# Nanobody mutations against an SCP2 sterol-binding domain

The target is an SCP2 sterol-binding domain-containing protein from a Myxococcales bacterium, possibly one domain of a longer chain. The site is mostly helical and combines exposed hydrophobic side chains with an arginine, a histidine and accessible backbone groups.

Target sequence: MPDASTSFTRDIPERIAKNPARASLIGATFVFRITGEGGGTWTVALKDNAGVVPGEAEDADCTLTMTHDAWREISDHPGRAMHHFTSGVVQVTGNAMLAIKLPAIIG

Starting nanobody (VHH): QVQLQESGGGSVQAGGSLRLSCVASGSISSIVTMDWYRQAPGKQRELVAGIDSDGVTAYGDFVKGRFTISRDNAKNTVYLQMDSLKPEDTAVYYCAALVLNRSNELEVYWGHGTQVTVSS

The predicted pose of the binder on its target:
């Protein structure tokens, strides 16, 4: 199962590259803070020039925070992603309506 | 604000069946998912089943096909059909709603719980 670095440097960029016009229609920028060993912070831009870069954009529309273990669980079972919000495993700040659209694009 | 009313709990013998219901009222158009969780004494609360507004379902690993979640959108009700019940299914079962509020923030509402007891 891919760790966070593989997810954000290979897998998500590949999914964006398969349909960049669809990814860009989200019209938003997301920060992912993956805490714990093996984690990191990445910015996923889903608008003009869609892509993923390391670090935290100051003008992100939505920030998602979770542990590396939680990221791996979501990656293994993407259908459970929304229920992790219910349990508090994934914390969201900013426009959470945008976060609920993410599994369709990057999951 | 969302209110959740559970019903259908009770006692059955192992191998039996129960059907739980959870009716949502209030600001129901804001609900993103409706889930069932359970908590046995001395255990952590765990996901049993969930369903989103598109009808996509998720189940805890322990369910192994014995339980089925369904939704009646006209009645704002989710059901949990519980078949082949085992004593280890004994727990308080909670309905939960994940809500996206007017400020685009996530909120969680919980029912009061309904007891399910399975005798060997």
């Amino acid at each position: 199962m891919p760790d966070a670095s593989t997810s954000f440097t290979r897998d998500i960029p590949e999914r964006i590259a398969k349909n960049p016009a669809r990814a860009s229609l989200i019209g938003a920028t997301f920060v992912f803070r993956i805490t714990g060993e093996g984690g990191g912070t990445w910015t996923v831009a889903l608008k003009d020039n869609a892509g993923v870069v390391p670090g935290e954009a100051e003008d992100a529309d939505c920030t998602l925070t979770m542990t590396h273990d939680a990221w791996r669980e979501i990656s293994d079972h993407p259908g459970r992603a929304m229920h992790h919000f219910t349990s508090g495993v994934v914390q969201v700040t900013g426009n959470a309506m945008l976060a609920i659209k993410l599994p369709a694009i990057i999951g | 604000q969302v209110q959740l009313q559970e019903s259908g709990g009770g006692s059955v013998q192992a191998g039996g069946s129960l059907r739980l219901s959870c009716v949502a009222s209030g600001s129901i158009s804001s609900i993103v998912t409706m889930d069932w969780y359970r908590q046995a004494p001395g255990k952590q609360r765990e996901l049993v089943a969930g369903i989103d507004s598109d009808g996509v379902t998720a189940y805890g690993d322990f369910v192994k096909g014995r339980f089925t979640i369904s939704r009646d959108n006209a009645k704002n009700t989710v059901y949990l059909q519980m078949d082949s019940l085992k004593p280890e299914d004994t727990a308080v079962y909670y309905c939960a709603a994940l809500v996206l509020n007017r400020s685009n923030e996530l909120e969680v509402y919980w029912g009061h719980g309904t007891q399910v007891t399975v005798s060997s």

Numbering is sequential along each chain and follows no antibody scheme. Every structure and binding outcome described here is computed, and none is measured.

In the starting model, the binder's CDR3 lies across target Phe85, Val92, Ala96, Met97 and Ile100. Binder Asp35, Tyr37 and Leu47 surround target His83, while binder Ala58, Tyr59 and Asp61 meet target Arg80. Each mutant is made from, and compared with, the incumbent, the best design so far.

## Ala58Asn and Leu106Ile

Together, Ala58Asn and Leu106Ile rank far lower than the starting design, which stays. Binder Ala58 in CDR2 originally rests against target Arg80, and Leu106 in CDR3 covers target Phe85, Val92 and Ala96. The mutant cannot be placed reliably on the target. Asparagine may crowd the arginine, or isoleucine's branch near the backbone may fit the hydrophobic patch poorly, but the effects cannot be separated.

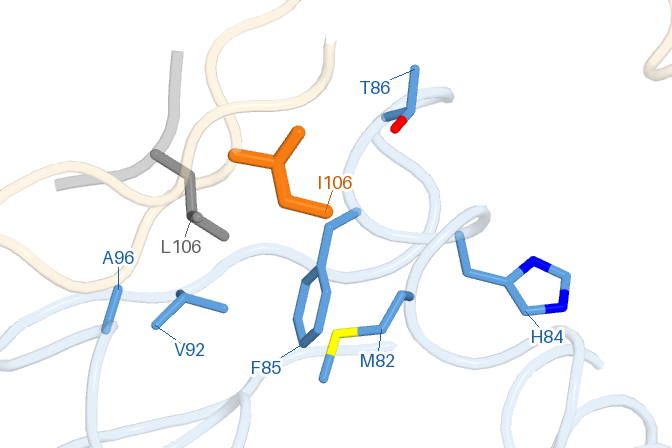
Leu106Ile is overlaid on the starting pose, with the old side chain gray, the new one orange, and target residues including Phe85, Val92 and Ala96 blue. Throughout, dashed lines are the polar contacts of just the one model drawn; some don't hold up in repeat predictions, and the text doesn't count them.

## Asp35Arg

Asp35Arg is predicted to bind much more weakly and is dropped. The binder's aspartate, in CDR1, lies against target His83 and hydrogen-bonds to it, whereas arginine yields no dependable complex. A long, positive side chain probably neither fits this space nor replaces the carboxylate as a hydrogen-bond acceptor.

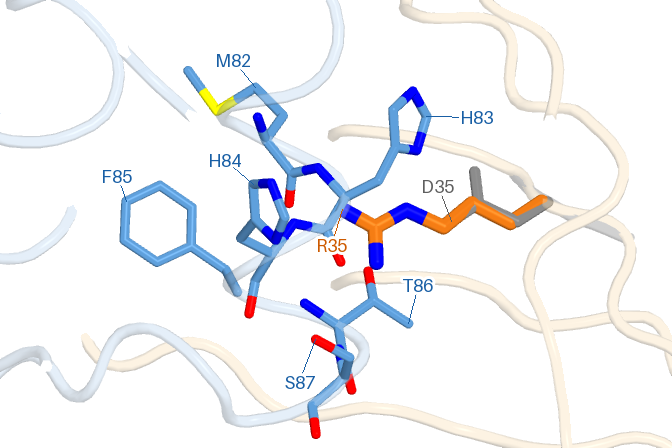
Asp35Arg is overlaid on the starting pose near target Met82, His83 and Thr86.

## Leu106Phe

Leu106Phe comes out ahead in the prediction and becomes the incumbent. Phenylalanine keeps the leucine's contacts with target Phe85, Val92 and Ala96 and also reaches Ile100. The broader, flat ring plausibly covers more of this hydrophobic patch, shielding it from water without burying a polar group.

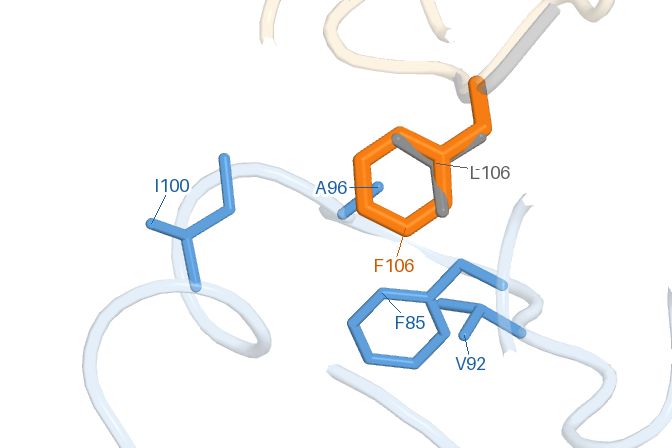
Leu106Phe is shown with target Phe85, Val92, Ala96 and Ile100.

## Thr33Ala and Glu105Lys

The mutant with Thr33Ala and Glu105Lys ranks higher, so both mutations carry forward. In the incumbent, binder Thr33 leans on target His83; alanine meets target Met82 instead, and binder Leu98 also gains contact with that methionine. Binder Glu105 only grazes target Ala96, whereas lysine donates a hydrogen bond to the backbone of target Gly94. The gain could come from the repacking, the new bond or both.

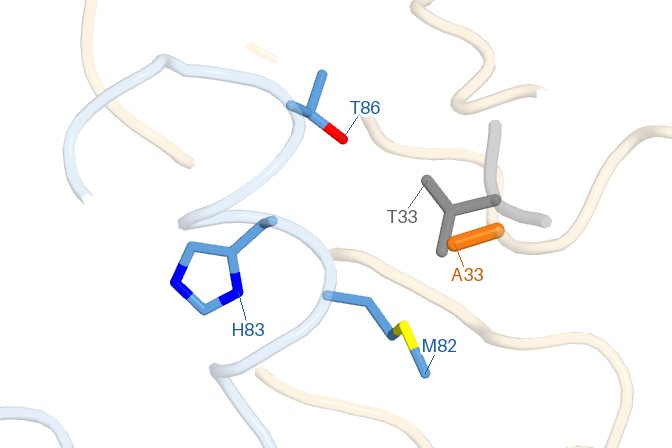
Thr33Ala appears beside target Met82, His83 and Thr86.

## Tyr59Phe

Tyr59Phe ranks about level with the incumbent and is not adopted. Either residue hydrogen-bonds to target Arg80 through the binder's backbone, which probably explains why the side-chain hydroxyl matters little.

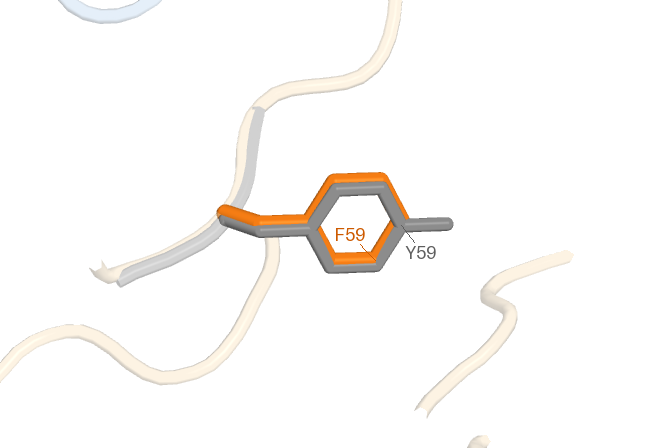
Tyr59Phe is shown with no target residue near enough to draw.

## Lys105Glu and Phe106Leu

Reverting with Lys105Glu and Phe106Leu is expected to give a much weaker binder, and the incumbent stands. Glutamate loses the bond to target Gly94 and finds no lasting partner. Leucine still covers target Phe85, Val92 and Ala96 but falls short of Ile100. Binder Ala33 is still present, so it does not sustain the incumbent's rank by itself.

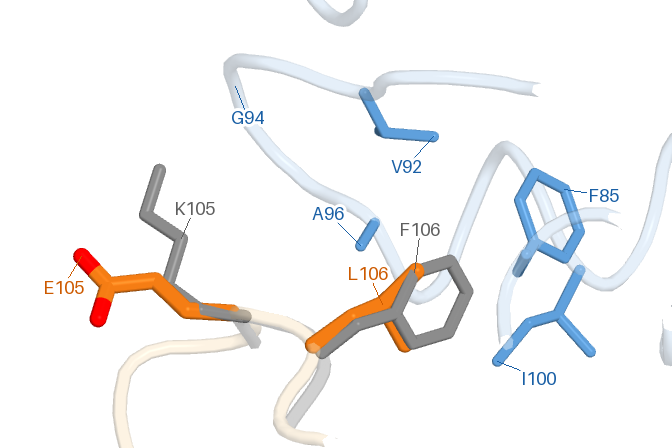
Phe106Leu and Lys105Glu are shown with target Phe85, Val92, Gly94, Ala96 and Ile100.

## Leu98Phe

Leu98Phe falls far behind in the prediction and is discarded. The binder's leucine sits against target Met82 and Phe85; with phenylalanine, no credible binding arrangement emerges. The same substitution helps at binder position 106, but this space may be too confined for a rigid ring.

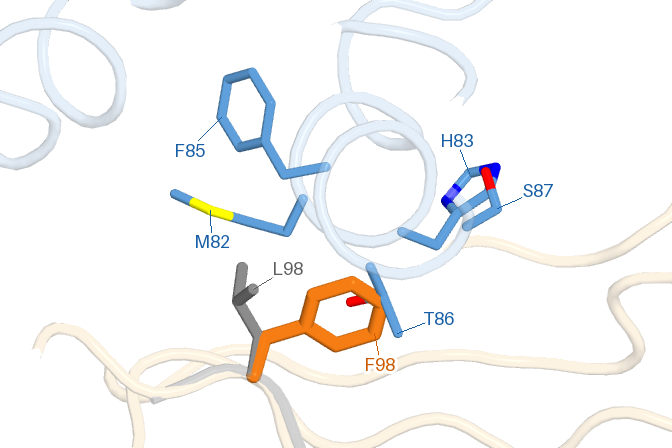
Leu98Phe is overlaid on the incumbent's pose near target Met82, Phe85 and Thr86.

## Asp35Tyr

With Asp35Tyr the design ranks far lower, so aspartate stays. Binder Asp35 touches target His83 in the incumbent, and the mutant has no reliable placement. Although tyrosine can form hydrogen bonds, its bulk and lack of charge probably suit this spot poorly.

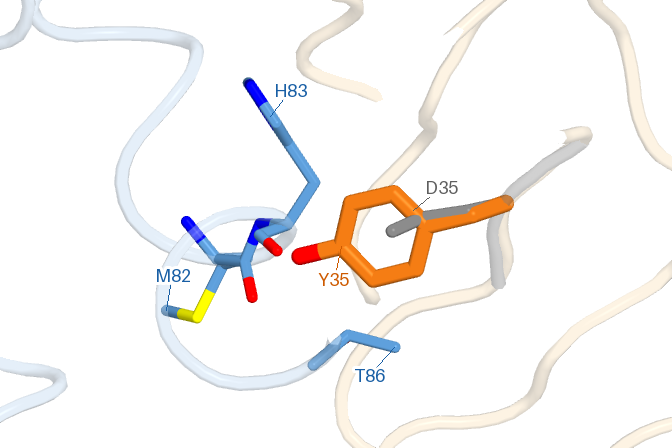
Asp35Tyr is overlaid on the incumbent's pose beside target Met82, His83 and Thr86.

## Phe106Trp and Val108Ser

Combining Phe106Trp with Val108Ser is predicted to weaken binding greatly, and the pair is rejected. Tryptophan touches the same target residues as phenylalanine. Serine keeps the valine's contact with target Thr86 and adds a hydrogen bond to its backbone, while binder Asp35 also gains a bond and packing there. However, binder Lys105 loses its bond to target Gly94, possibly because the larger indole shifts CDR3.

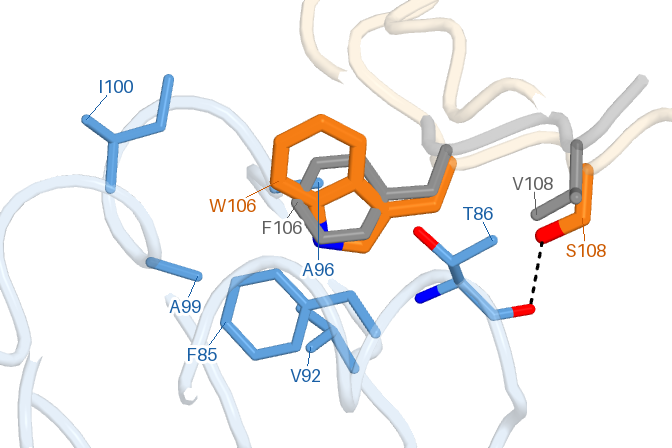
Phe106Trp and Val108Ser appear with target Phe85, Thr86, Val92, Ala96 and Ile100.

## Leu100Ile and Phe106Asp

Leu100Ile with Phe106Asp comes out far behind in the prediction, and neither is kept. In the incumbent, binder Leu100 covers target Ala96 and Met97, next to the patch under binder Phe106. The mutant's position on the target is uncertain. Burying a carboxylate against hydrophobic residues is a likely cost, although isoleucine's different shape may contribute.

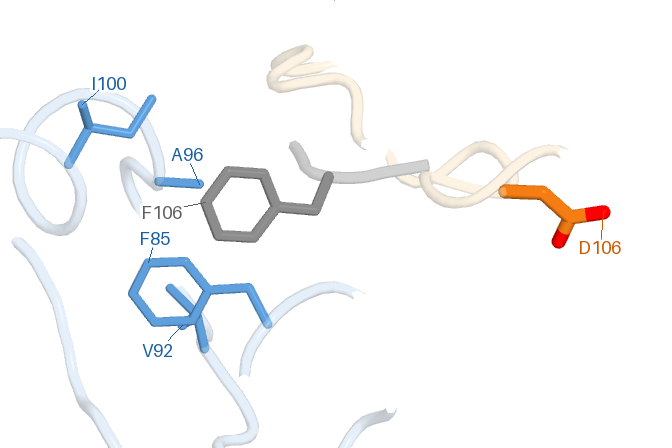
Phe106Asp is overlaid on the incumbent's pose among target Phe85, Val92, Ala96 and Ile100.

## Asn101Thr and Val108Ser

The mutant carrying Asn101Thr and Val108Ser is expected to be a stronger binder and takes over as incumbent. Binder position 101 has no persistent target contact before or after. Serine again adds a hydrogen bond to the backbone of target Thr86, which valine's side chain cannot make, and binder Asp35 also bonds to that threonine. These bonds are a plausible source of the gain, though neither mutation is tested alone. The result also points to tryptophan as the likelier liability in the earlier Val108Ser pair.

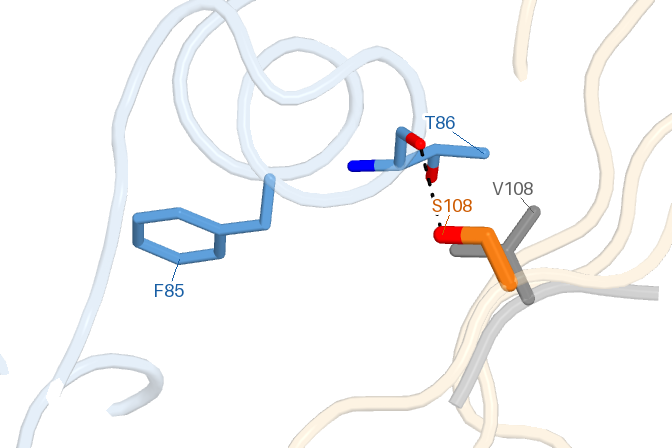
Val108Ser is shown beside target Phe85 and Thr86.

## Phe106Val

Phe106Val ranks far lower and is set aside. The binder's ring spans target Phe85, Val92, Ala96 and Ile100, while valine gives no trustworthy complex. Hydrophobicity alone appears insufficient, presumably because valine is too short to cover the patch.

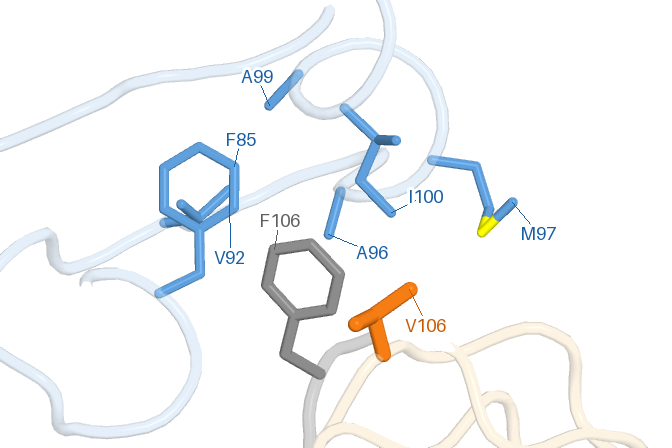
Phe106Val appears with target residues including Phe85, Val92, Ala96 and Ile100.

## Ala33Leu and Tyr59Arg

With Ala33Leu and Tyr59Arg, the nanobody is predicted to bind far more weakly, leaving the incumbent in place. Leucine presses against target Met82 and His83, which alanine only brushes, and binder Arg59 keeps the backbone bond to target Arg80. Meanwhile, binder Ala58 shifts from target Arg80 to His83, and binder Leu98 loses target Met82. Leucine may displace its neighbours, or the added positive charge may repel target Arg80.

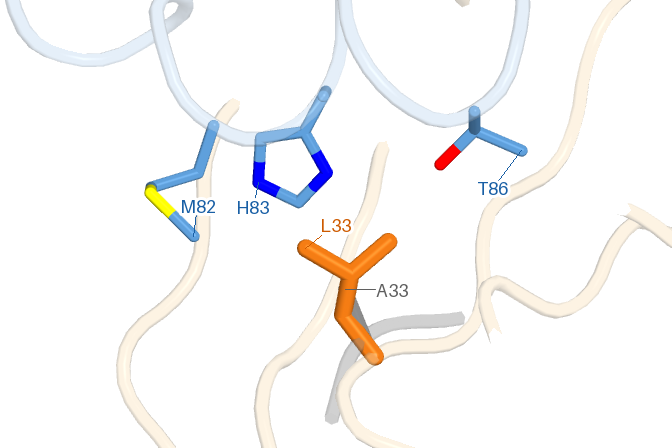
Ala33Leu is shown with target Met82, His83 and Thr86.

## Asp52Thr

Asp52Thr leaves predicted binding essentially unchanged and is not carried forward. The binder's aspartate, in CDR2, skims target His83, while threonine rests on target Met82. That contact seems to bring little net benefit.

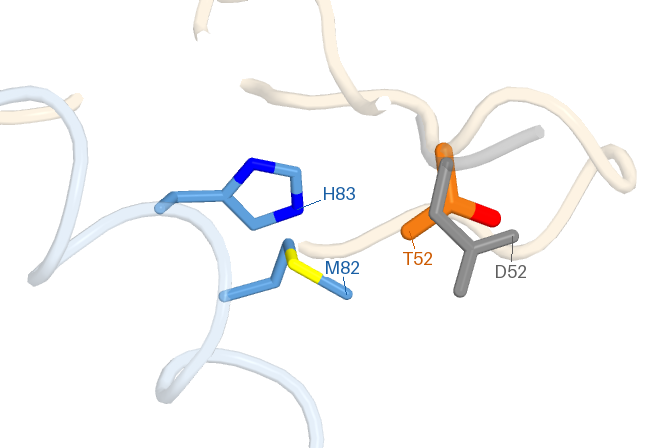
Asp52Thr appears next to target Met82 and His83.

## Asp35Leu and Leu98Gly

Asp35Leu and Leu98Gly together rank far below the incumbent and are dropped. Binder Asp35 hydrogen-bonds to target His83 and Thr86, and binder Leu98 lies against target Met82, Phe85 and Thr86. The mutant cannot be positioned with confidence. Leucine's side chain cannot make the aspartate's bonds, and glycine removes packing while loosening the backbone, so either could be responsible.

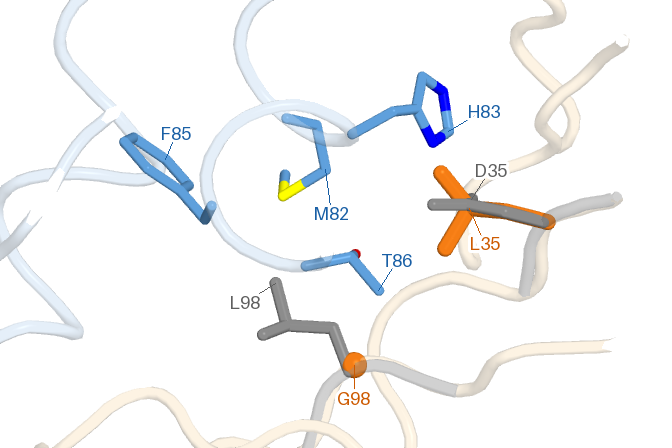
Asp35Leu and Leu98Gly are overlaid on the incumbent's pose with target Met82, His83, Phe85 and Thr86.

## Asp35Gln and Leu98Thr

A much weaker binder is expected from Asp35Gln with Leu98Thr, so the incumbent remains. The same contacts around target His83, Phe85 and Thr86 are at stake, and again no convincing complex forms. Glutamine can hydrogen-bond but is longer than aspartate and neutral, while threonine is shorter and more polar than leucine. Either mismatch could explain the drop.

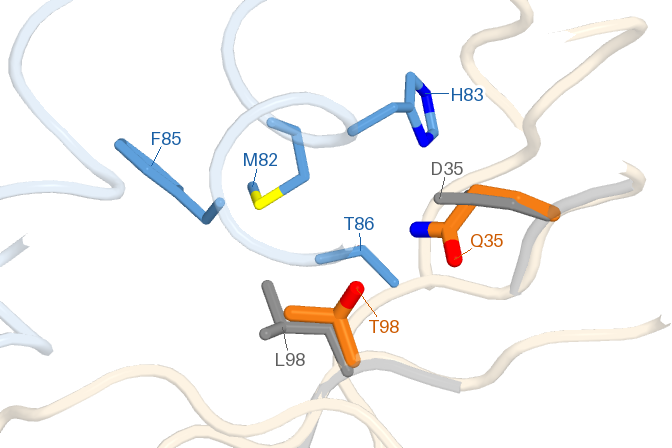
Asp35Gln and Leu98Thr are overlaid on the incumbent's pose near target Met82, His83, Phe85 and Thr86.

## Ser30Gly

Ser30Gly comes out roughly even in the prediction, and serine is retained. Neither residue at this CDR1 position holds a contact with the target, consistent with the lack of effect.

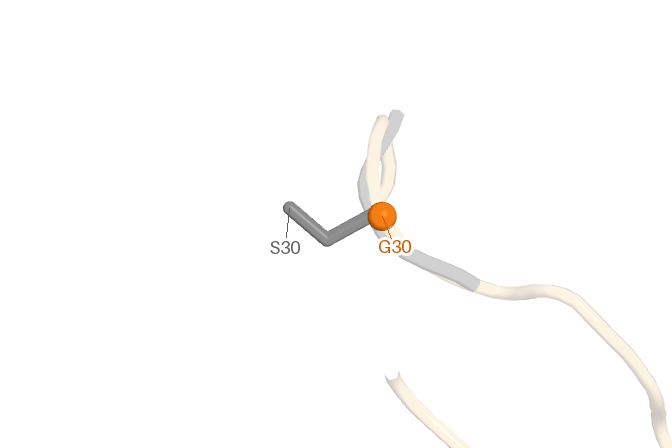
Ser30Gly is shown with no target residue in drawing range.

## Val56Asp

Val56Asp is predicted to bind more tightly and becomes the incumbent. Neither valine nor aspartate at this CDR2 position touches the target consistently, so the contacts do not explain the improvement.

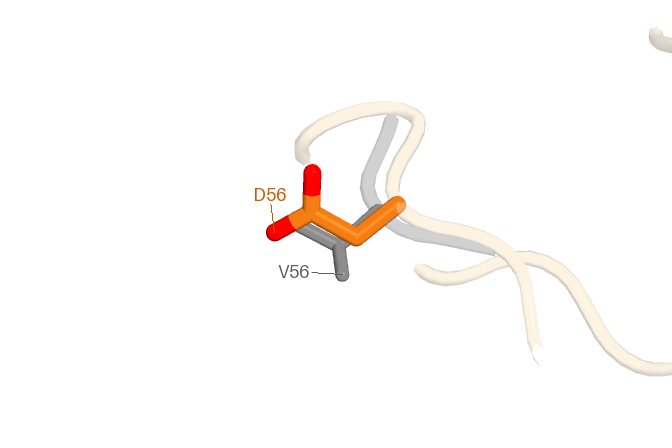
Val56Asp appears without target residues, as none is close enough to draw.

## Ala33Val and Asp35Glu

Pairing Ala33Val with Asp35Glu puts the design far behind in the prediction, and neither is adopted. Binder Ala33 lightly touches target Met82 and His83, while binder Asp35 nestles against and hydrogen-bonds to target His83 and Thr86. The mutant has no dependable pose. Glutamate preserves the charge, but its extra methylene may misplace the carboxylate, and valine may add crowding nearby.

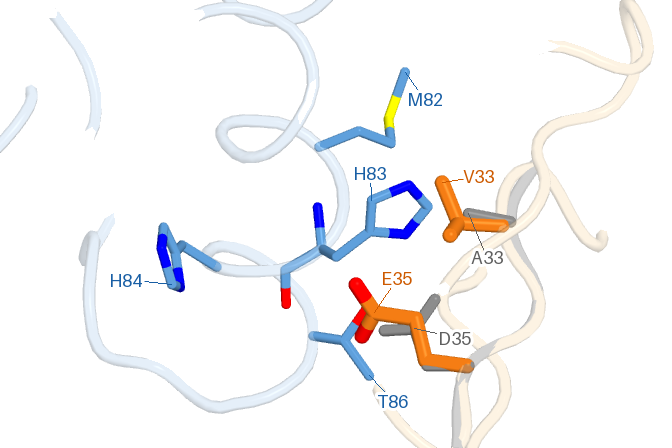
Ala33Val and Asp35Glu are overlaid on the incumbent's pose beside target Met82, His83 and Thr86.

## The final design

The best design carries Thr33Ala, Val56Asp, Asn101Thr, Glu105Lys, Leu106Phe and Val108Ser. It ranks far higher than the starting nanobody, and its interface is predicted with confidence.

Final sequence: QVQLQESGGGSVQAGGSLRLSCVASGSISSIVAMDWYRQAPGKQRELVAGIDSDGDTAYGDFVKGRFTISRDNAKNTVYLQMDSLKPEDTAVYYCAALVLTRSNKFESYWGHGTQVTVSS

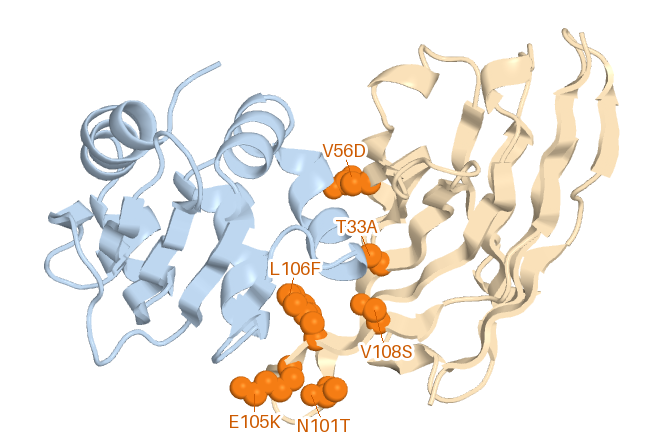
The final complex shows the target in pale blue, the binder in pale orange, and side chains that differ from the start as orange spheres.

## What this target wants from a binder

The predictions favor closely fitted hydrophobic side chains in CDR3. Binder Phe106 covers target Phe85, Val92, Ala96 and Ile100; leucine there ranks lower and valine far lower, as do the double mutants containing tryptophan, isoleucine or aspartate. Binder Leu98 suits target Met82, Phe85 and Thr86, where phenylalanine is strongly disfavored, and binder Leu100 covers target Ala96 and Met97.

Around target His83 and Thr86, the predictions favor short polar partners, binder Asp35 and Ser108, supported by framework Tyr37, Leu47 and Trp110. Every mutant replacing Asp35 ranks far lower, although only arginine and tyrosine are tested alone. Elsewhere, binder Asp61 forms a salt bridge with target Arg80, binder Asn104 pairs backbone to backbone with target Ala96, and binder Lys105 bonds to the backbone of target Gly94. Aspartate is favored at binder position 56 without an evident contact, and alanine at 33 only on the evidence of paired mutations.

The predictions argue against replacing binder Asp35, adding bulk at binder positions 33 or 98, and putting a small, charged or oversized side chain at binder position 106.